# Substitutions in a nanobody against an archaeal HD domain protein

The target is an HD domain-containing protein from Candidatus Bathyarchaeota, possibly a single domain of it: MKEVRGRILAYAREMLKGEGVTGLDHALRVWRWCEFLGGGEGVDMEVLWAAALLHDISIPGSGRQEHHEESARMAEAFLREAGYPGEKVAAVAHAIGSHSRFGGPDPETREAEVLYDADVLDFIGAIGLVRGVARGLQGGGYTGDVARAPELFEEMKATAGVRLHTEKAREIAEDRIRVVEEFIARLKDELEFKC

The starting binder is a nanobody (VHH) of 122 residues: EVQLQASGGGLVQAGGSLRLSCAASGSEIFFPTTAWYRQSPGKERELVAKSYLDIPSYADSVKGRFTISNDAAKNTVDLQMNSLKPEDTAVYYCNALVLDFGDTGVRTLDVWGQGTQVTVSS

The predicted pose of the binder on its target:
């Protein structure tokens, strides 16, 4: 298992090379959230390691459309070739396939719920504000117009806050959402020359 | 238990060079974040160099003279120090965020090494 854990990291590093918004740094932050959220939950941390590192691997090659499906397919193929335990591959594929808050099936395992929540946490708060702007520019849904930034952040906040599955994630999300709300309020004030 | 061991310090004349090395104990580990700090007597510990996923950054006082790098084959984090000045005299410490591919799973650990003395004579 030690060697396979390293192969998963090496594969993710190569597949996410050059990616800024959904790069290896994002995957590693998601893993750190999985460590926190999954502690004491009776979840399979081997499933979460593979799922966290591999959940966005299709984005650099194929973009964001249906990336949960394509990343799941790519992860499954890689894991079978890498000598990952065959009985766990379906759980990894399901977690990846159900991680998107923008579509796809609902999480049906605790591992998938933990991964989903972990990914949401990295989309809100101070990190989320930065990643949201970059993602909007990359995808063409945001042009960089500062007057329109409050709308972007409200949409991100509304999308992120609806379907958290773990109490730990809901508690963290409350604080991170508050940071976003305070930022939006300050941004509006600055745009009106009130500060 | 993952431990870091810093080495390569010593006495050198101004204008000289030293290479510090930070070796991790254990096997099957990865360093997404590594750093070198230094502390002179009576001063606070300061960040000298940092690498995040192989993207380096440096304190202004050492920029252009010091280079941080990873050696995956030796499982070390190195600091090449060139054009050394008496002001660089300090105890140097390495720090890493470590992914430990241990027996029971992957763990993220924040690990510090013991210091190594660098003395630059004028």
């Amino acid at each position: 298992m030690k060697e396979v854990r390293g192969r998963i990291l090496a594969y993710a590093r190569e597949m996410l090379k050059g990616e800024g918004v959904t790069g290896l740094d994002h995957a590693l932050r998601v893993w750190r959230w999985c460590e926190f959220l999954g502690g004491g939950e009776g979840v399979d941390m081997e499933v979460l390691w593979a799922a966290a590192l591999l959940h966005d691997i299709s984005i650099p090659g194929s973009g964001r459309q249906e990336h949960h499906e394509e990343s799941a397919r790519m992860a499954e193929a890689f894991l079978r070739e890498a000598g990952y335990p065959g009985e766990k591959v379906a759980a990894v594929a399901h977690a990846i396939g159900s991680h998107s808050r923008f579509g796809g099936p609902d999480p049906e395992t605790r591992e998938a719920e933990v991964l989903y929540d972990a990914d949401v946490l990295d989309f809100i708060g101070a990190i989320g504000l930065v990643r949201g702007v970059a993602r909007g520019l990359q995808g063409g849904g945001y042009t960089g117009d500062v007057a329109r930034a409050p709308e972007l952040f409200e949409e991100m906040k509304a999308t992120a806050g609806v379907r958290l599955h773990t109490e730990k994630a809901r508690e963290i999300a409350e604080d991170r959402i508050r940071v976003v709300e305070e930022f939006i309020a300050r941004l509006k004030d600055e745009l009106e020359f009130k500060c | 238990e993952v431990q870091l061991q810093a080495s390569g310090g010593g006495l050198v004349q101004a204008g000289g060079s030293l290479r510090l090395s930070c070796a991790a104990s254990g096997s099957e580990i990865f360093f997404p974040t590594t750093a070198w700090y230094r502390q002179s007597p009576g001063k606070e510990r300061e960040l000298v160099a940092k690498s995040y996923l192989d993207i380096p950054s440096y304190a202004d006082s050492v920029k252009g003279r010091f280079t941080i790098s990873n050696d995956a084959a030796k499982n070390t984090v190195d600091l090449q120090m060139n054009s050394l000045k008496p002001e660089d005299t300090a105890v140097y410490y390495c720090n890493a965020l470590v992914l430990d591919f241990g027996d029971t799973g992957v763990r993220t650990l924040d690990v510090w090494g013991q210091g190594t003395q660098v003395t630059v004579s004028s």

Residues are numbered sequentially along each chain, without an antibody numbering scheme. Every structure and binding outcome here is predicted by computation, and none has been measured.

The site lies on the target's helices. It offers nonpolar side chains (Leu9, Leu24, Leu28, Trp31, Met45, Trp49), basic ones (Lys2, Arg5, Arg13, Arg29, Arg32) and acidic ones (Asp25, Glu35, Glu46), along with Gly6.

In the starting model, the binder's CDR3 loop lays Phe101 against the target's Arg5, Gly6, Leu9 and Trp49, and continues past Trp31 to Glu35. From CDR1, Glu28 meets the target's Lys2, and Phe30 meets Leu9 and Arg13. From CDR2, Tyr52 and Leu53 lie by the target's Asp25, while Asp54 forms a salt bridge with Arg13.

Each trial makes a substitution in the parent sequence, meaning the best design so far, and is compared with it.

## Leu99Met

The binder's Leu99, in CDR3, only grazes the target's Leu9, Leu28, Trp31 and Trp49. Is Leu99Met a favourable change for binding?

It is predicted to be neutral, so leucine stays. Methionine settles more closely against Leu28, Trp31 and Trp49, as a flexible nonpolar chain can. Its flexibility may cost about as much as the closer fit earns.

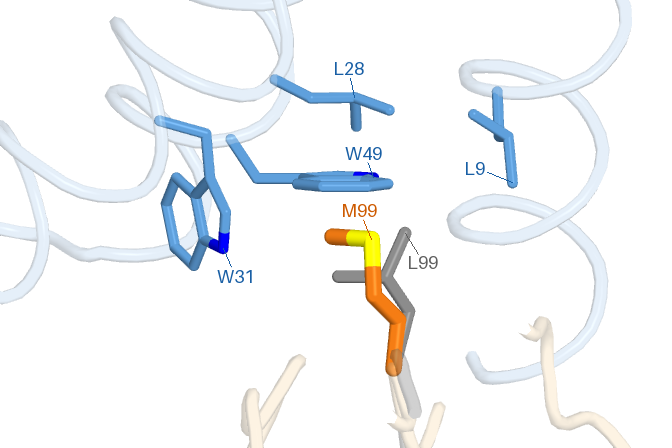
Leu99Met beside the target's Leu9, Leu28, Trp31 and Trp49, with the old side chain in gray, the new one in orange and target residues in blue. Throughout, dashed lines are the polar contacts of just the one model drawn; the text counts only contacts that most of the models share.

## Leu97Glu

The binder's Leu97, also in CDR3, brushes the target's Arg32. Does Leu97Glu tend to improve binding or spoil it?

It tends to spoil predicted binding, and the parent sequence stands. Glutamate near arginine suggests a salt bridge, but the model cannot place this variant with confidence. That leaves no dependable contacts from which to explain the loss.

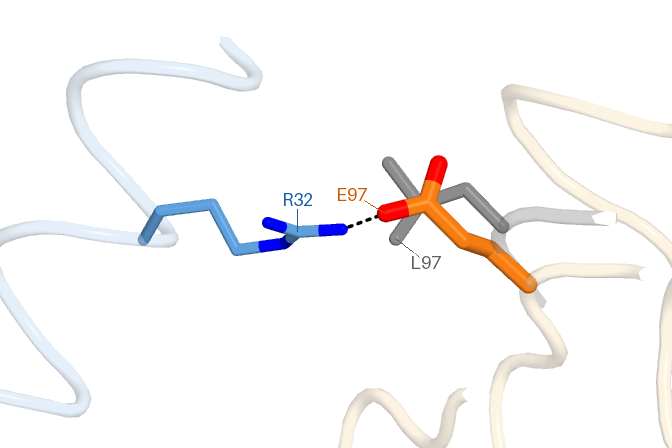
Leu97Glu and the target's Arg32.

## Gly105Asn

Gly105 in the binder's CDR3 has only glancing contact with the target's Arg5 and Glu46. Is Gly105Asn favourable or unfavourable?

Favourable, by prediction, and Asn105 enters the parent sequence. The asparagine rests against the target's Met45, and the neighbouring binder residue Thr104 gains a backbone hydrogen bond to Arg5. Glycine allows a backbone great freedom, so replacing it may steady the loop in a shape that suits that arginine.

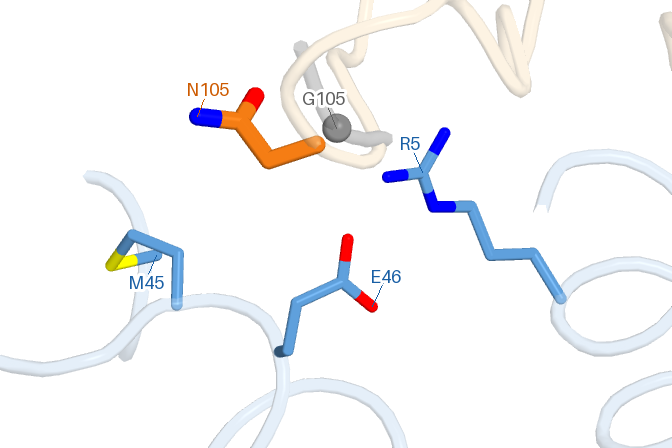
Gly105Asn with the target's Arg5, Met45 and Glu46.

## Thr104Tyr

The binder's Thr104 now has that backbone hydrogen bond to the target's Arg5. Would you call Thr104Tyr a favourable change?

No, predicted binding is far worse, and threonine is kept. Tyr104 loses the hydrogen bond and merely skims Arg5 and Glu46. A large ring is probably hard to accommodate in this stretch of loop without disturbing the backbone.

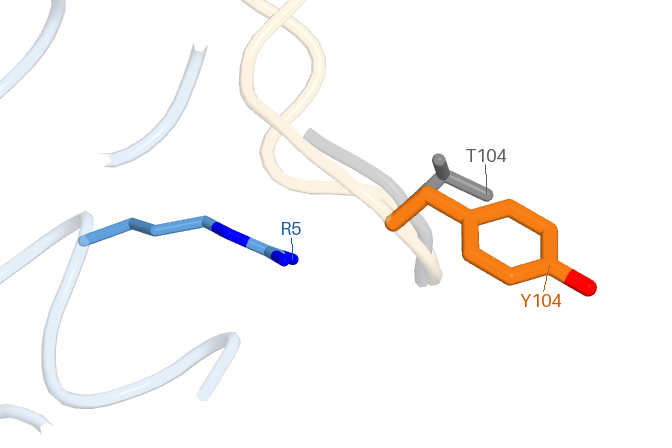
Thr104Tyr and the target's Arg5.

## Gly102Ile

Gly102, in the same binder loop, also hydrogen bonds to the target's Arg5 through its backbone. Should we expect Gly102Ile to improve binding or spoil it?

It spoils predicted binding badly, so glycine remains. Ile102 finds no lasting contact with the target, and the binder shifts position. Its Phe101 comes away from the target's Gly6 and Leu9, and its Phe30 from Arg13. The loop may need a turn or a close approach here that glycine permits and branched isoleucine does not.

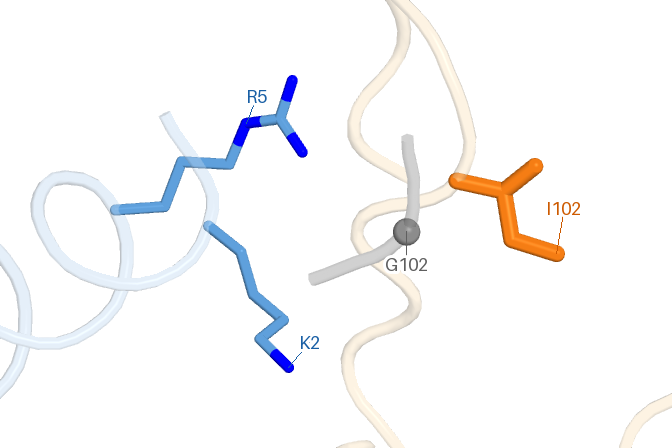
Gly102Ile with the target's Lys2 and Arg5.

## Thr104His

Return to the binder's Thr104 and its backbone hydrogen bond to the target's Arg5. Which is Thr104His, favourable or unfavourable?

It is computed to be unfavourable, though less severely than tyrosine, and is dropped. His104 keeps the hydrogen bond, so the contacts do not explain the decline. Both rings may be too bulky for this position, and histidine offers no new interaction in return.

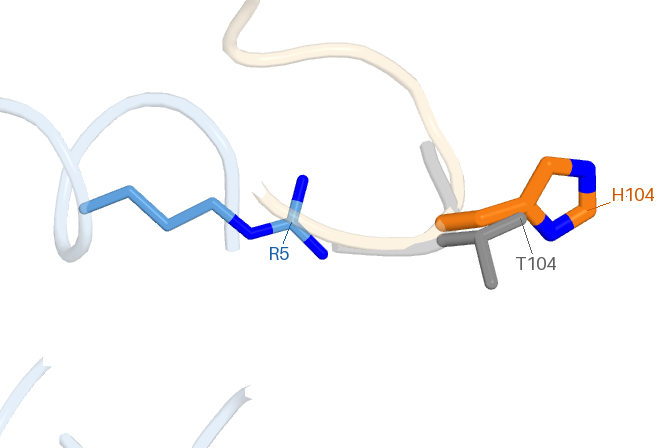
Thr104His and the target's Arg5.

## Pro32Ile

Pro32, in the binder's CDR1, just reaches the target's Leu28. Is Pro32Ile a favourable change?

Yes, the prediction is favourable, and Ile32 joins Asn105 in the parent sequence. Isoleucine nestles against Leu28, while the binder's Leu99 closes onto the target's Leu9. Better cover of this nonpolar patch is a plausible reason, although releasing proline's constraint on the backbone could also contribute.

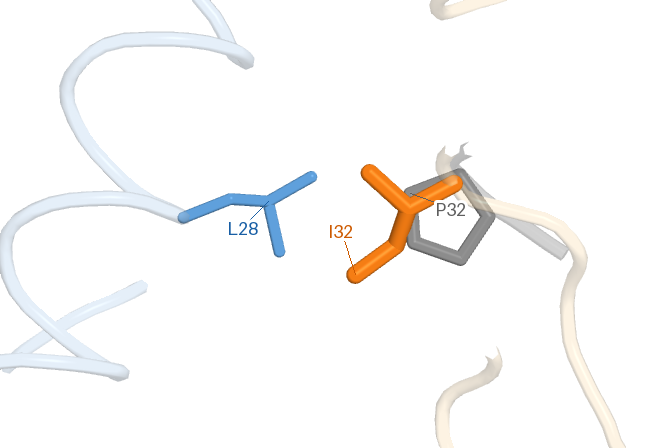
Pro32Ile and the target's Leu28.

## Asp103Ser

In the current parent sequence, Asp103 of CDR3 holds the target's Arg5 by a backbone hydrogen bond. Does Asp103Ser tend to improve binding or spoil it?

It seems to do neither in the model, and aspartate stays. Ser103 makes the same bond. The binder's Gly102 gains a backbone hydrogen bond to the target's Lys2, while its Leu99 loses hold of Leu9. The negative charge appears dispensable, as makes sense for a contact made through the main chain.

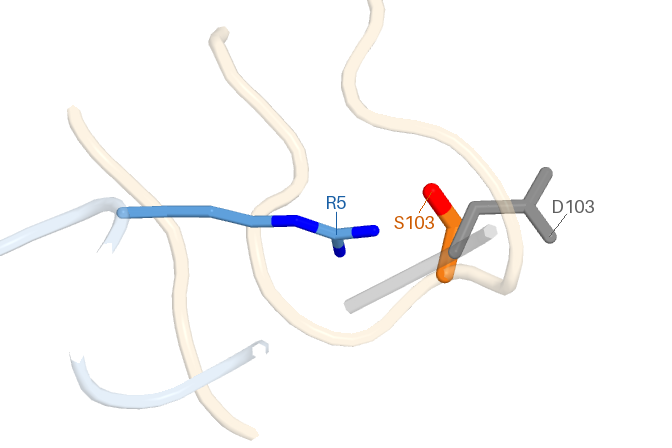
Asp103Ser and the target's Arg5.

## Val106Ile

The binder's Val106, in CDR3, sits among the target's Arg5, Trp31 and Trp49. Is Val106Ile favourable or unfavourable for binding?

It is predicted to be favourable, and Ile106 is carried forward. Isoleucine keeps valine's partners and extends to Met45 and Glu46, so its extra carbon probably fills spare room in this pocket.

The gain comes despite losses elsewhere. The binder's Phe30 and Asp54 both part from the target's Arg13, and its Ile32 eases away from Leu28. Filling the pocket seems to matter more than keeping those contacts.

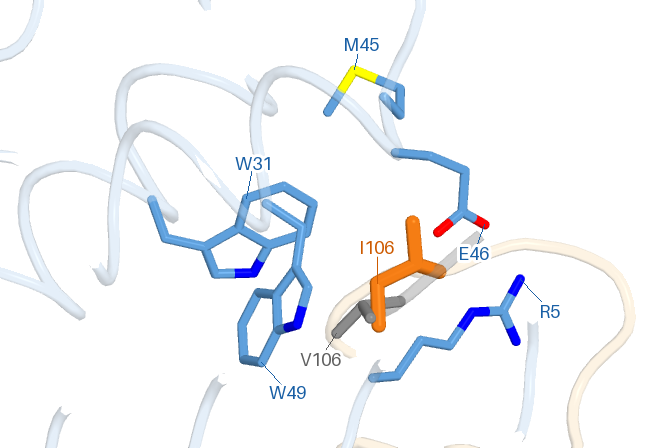
Val106Ile among the target's Arg5, Trp31, Met45, Glu46 and Trp49.

## Asn105Gly

With Ile106 beside it, the binder's Asn105 now makes only faint contact with the target's Arg5. Is the reversion Asn105Gly a favourable change?

No, it is predicted to be unfavourable, and asparagine is retained. Gly105 lightly brushes Arg5 and Glu46, but the binder's Asp103 and Thr104 lose their backbone hydrogen bonds to Arg5, and Ile106 loses Met45.

Some contacts return without making up the difference: the binder's Glu28 with Lys2, Ile32 with Leu28, and the salt bridge from Asp54 to Arg13. Asparagine's value therefore seems to lie in shaping the loop for its neighbours.

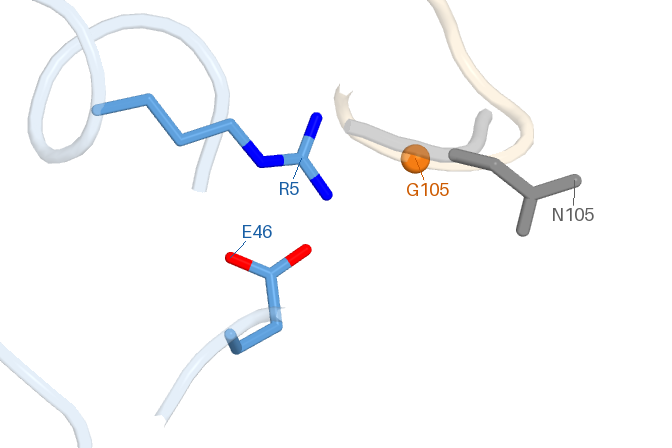
Asn105Gly with the target's Arg5 and Glu46.

## Ile106Leu

The binder's Ile106 touches the target's Arg5, Trp31, Met45, Glu46 and Trp49. Will Ile106Leu improve binding or spoil it?

Apparently neither: predicted binding is about the same, and isoleucine stays. Leucine keeps Arg5 and the tryptophans but gives up Met45 and Glu46, and the binder's Leu97 slips from the target's Arg32. Since the isomers fare alike, nonpolar volume may count for more here than the exact set of neighbours.

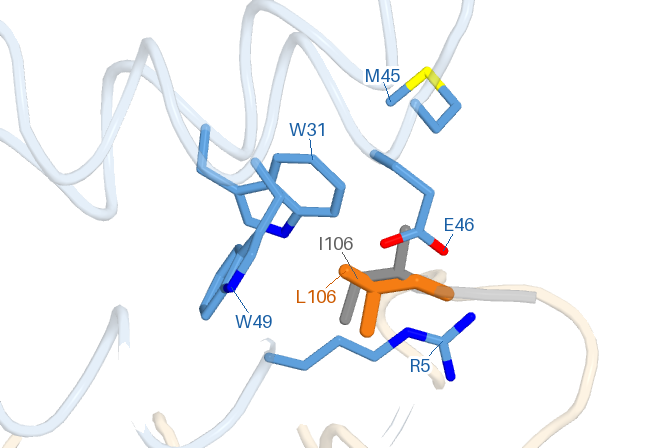
Ile106Leu among the target's Arg5, Trp31, Met45, Glu46 and Trp49.

## Ile106Tyr

Take the binder's Ile106 again, lodged between the target's Arg5, Trp31, Met45, Glu46 and Trp49. Is Ile106Tyr favourable or unfavourable?

Strongly unfavourable, in the prediction, and the parent sequence is unchanged. Tyrosine hydrogen bonds to Arg5 and Glu46 and still lies against Trp31 and Met45. The binder's Asp54 even recovers its salt bridge with Arg13.

However, position 106 no longer meets Trp49, the binder's Phe101 leaves Leu9, and its Asp103 loses the backbone bond to Arg5. The ring is probably too large for the pocket, winning polar contacts at the expense of the loop's fit.

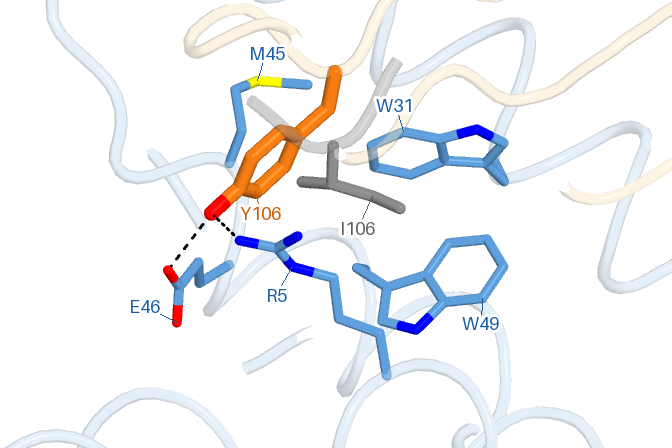
Ile106Tyr among the target's Arg5, Trp31, Met45, Glu46 and Trp49.

## Thr104Asp

The binder's Thr104 still has its backbone hydrogen bond to the target's Arg5. Is Thr104Asp a favourable change?

It comes out neutral in the model, so threonine stays. Asp104 preserves the bond and adds a salt bridge to the target's Lys2. Being compact, it presumably fits where the rings did not. The salt bridge may add little because both charges already interact well with water.

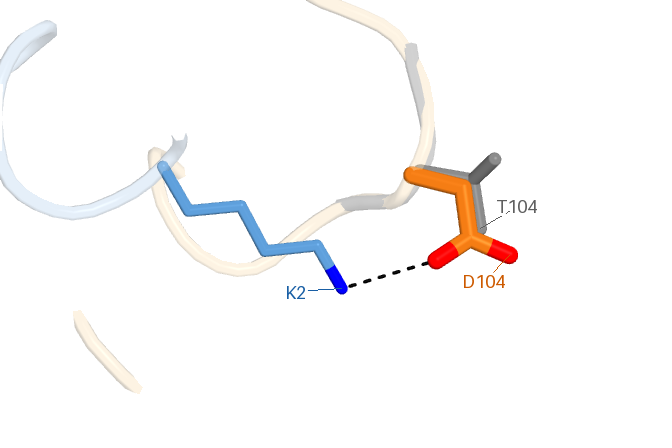
Thr104Asp and the target's Lys2.

## Thr108Ala

Thr108 in the binder's CDR3 hydrogen bonds to the target's Trp31 and Glu35, leans on Arg32, and also bonds to Glu35 through its backbone. Does Thr108Ala tend to improve binding or spoil it?

It spoils predicted binding by a wide margin, and threonine is kept. Alanine retains the backbone bond and lies against Trp31 and Arg32, and the binder's Leu99 gains contact with Trp31. What disappears is the side-chain hydrogen bonding, which points to threonine's hydroxyl as an anchor for this end of the loop.

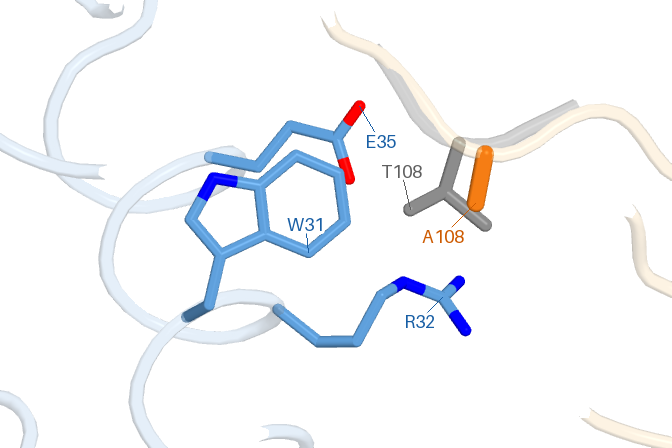
Thr108Ala with the target's Trp31, Arg32 and Glu35.

## Leu97Asp

The binder's Leu97 now rests against the target's Arg32. Is Leu97Asp favourable or unfavourable?

Neither, as it looks neutral in the prediction, and leucine remains. Asp97 forms a salt bridge with Arg32, and the binder's Tyr52 gains a hydrogen bond to the backbone of the target's Asp25. The charge pair may simply compensate for the lost nonpolar contact.

Glutamate fared worse here, but it is longer and was tried in an earlier parent sequence, so the cause of the difference is uncertain. Neither acid improves on leucine.

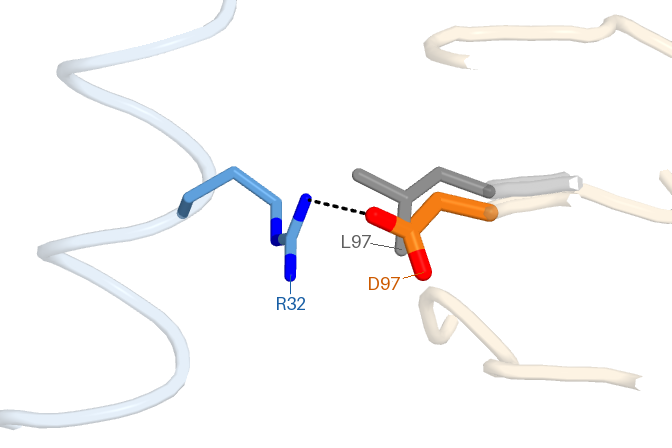
Leu97Asp and the target's Arg32.

## The resulting design

The best design carries Pro32Ile+Gly105Asn+Val106Ile. It is predicted to bind far better than the starting nanobody, and its interface is modelled with confidence.

Its sequence is: EVQLQASGGGLVQAGGSLRLSCAASGSEIFFITTAWYRQSPGKERELVAKSYLDIPSYADSVKGRFTISNDAAKNTVDLQMNSLKPEDTAVYYCNALVLDFGDTNIRTLDVWGQGTQVTVSS

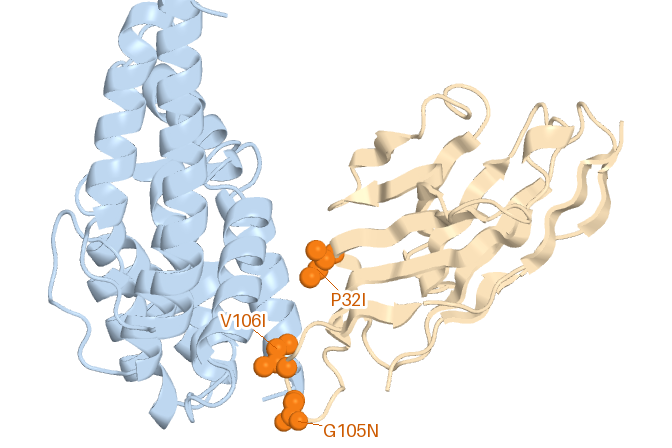
The whole final complex, with the target in pale blue, the binder in pale orange and the side chains that differ from the start as orange spheres.

## What this target wants from a binder

The predictions favour an interface carried mainly by CDR3. At binder position 106 they prefer a medium aliphatic side chain, isoleucine or leucine, against the target's Arg5, Trp31 and Trp49. At 108 they prefer threonine, whose hydroxyl can bond to Trp31 and Glu35. Phe101 covers the target's Arg5, Gly6, Leu9 and Trp49, though its importance is inferred from contacts alone.

They also favour a loop that presents the backbone of binder residues 101, 103 and 104 to the target's Arg5. Glycine at 102, small polar residues at 103 and 104, and asparagine at 105 suit that arrangement. Position 99 accepts leucine or methionine. In CDR1, isoleucine is preferred to proline at 32, although its contact with the target's Leu28 comes and goes. The binder's Phe30, Tyr52 and Leu53, never varied, complete the interface around the target's Leu9, Asp25 and Leu28.

The models argue against isoleucine at 102, rings at 104, glycine at 105, tyrosine at 106, alanine at 108 and glutamate at 97. New salt bridges to the target's Lys2 and Arg32 bring no clear predicted gain, so a well-shaped loop and a snugly filled pocket look more valuable than added charge pairs.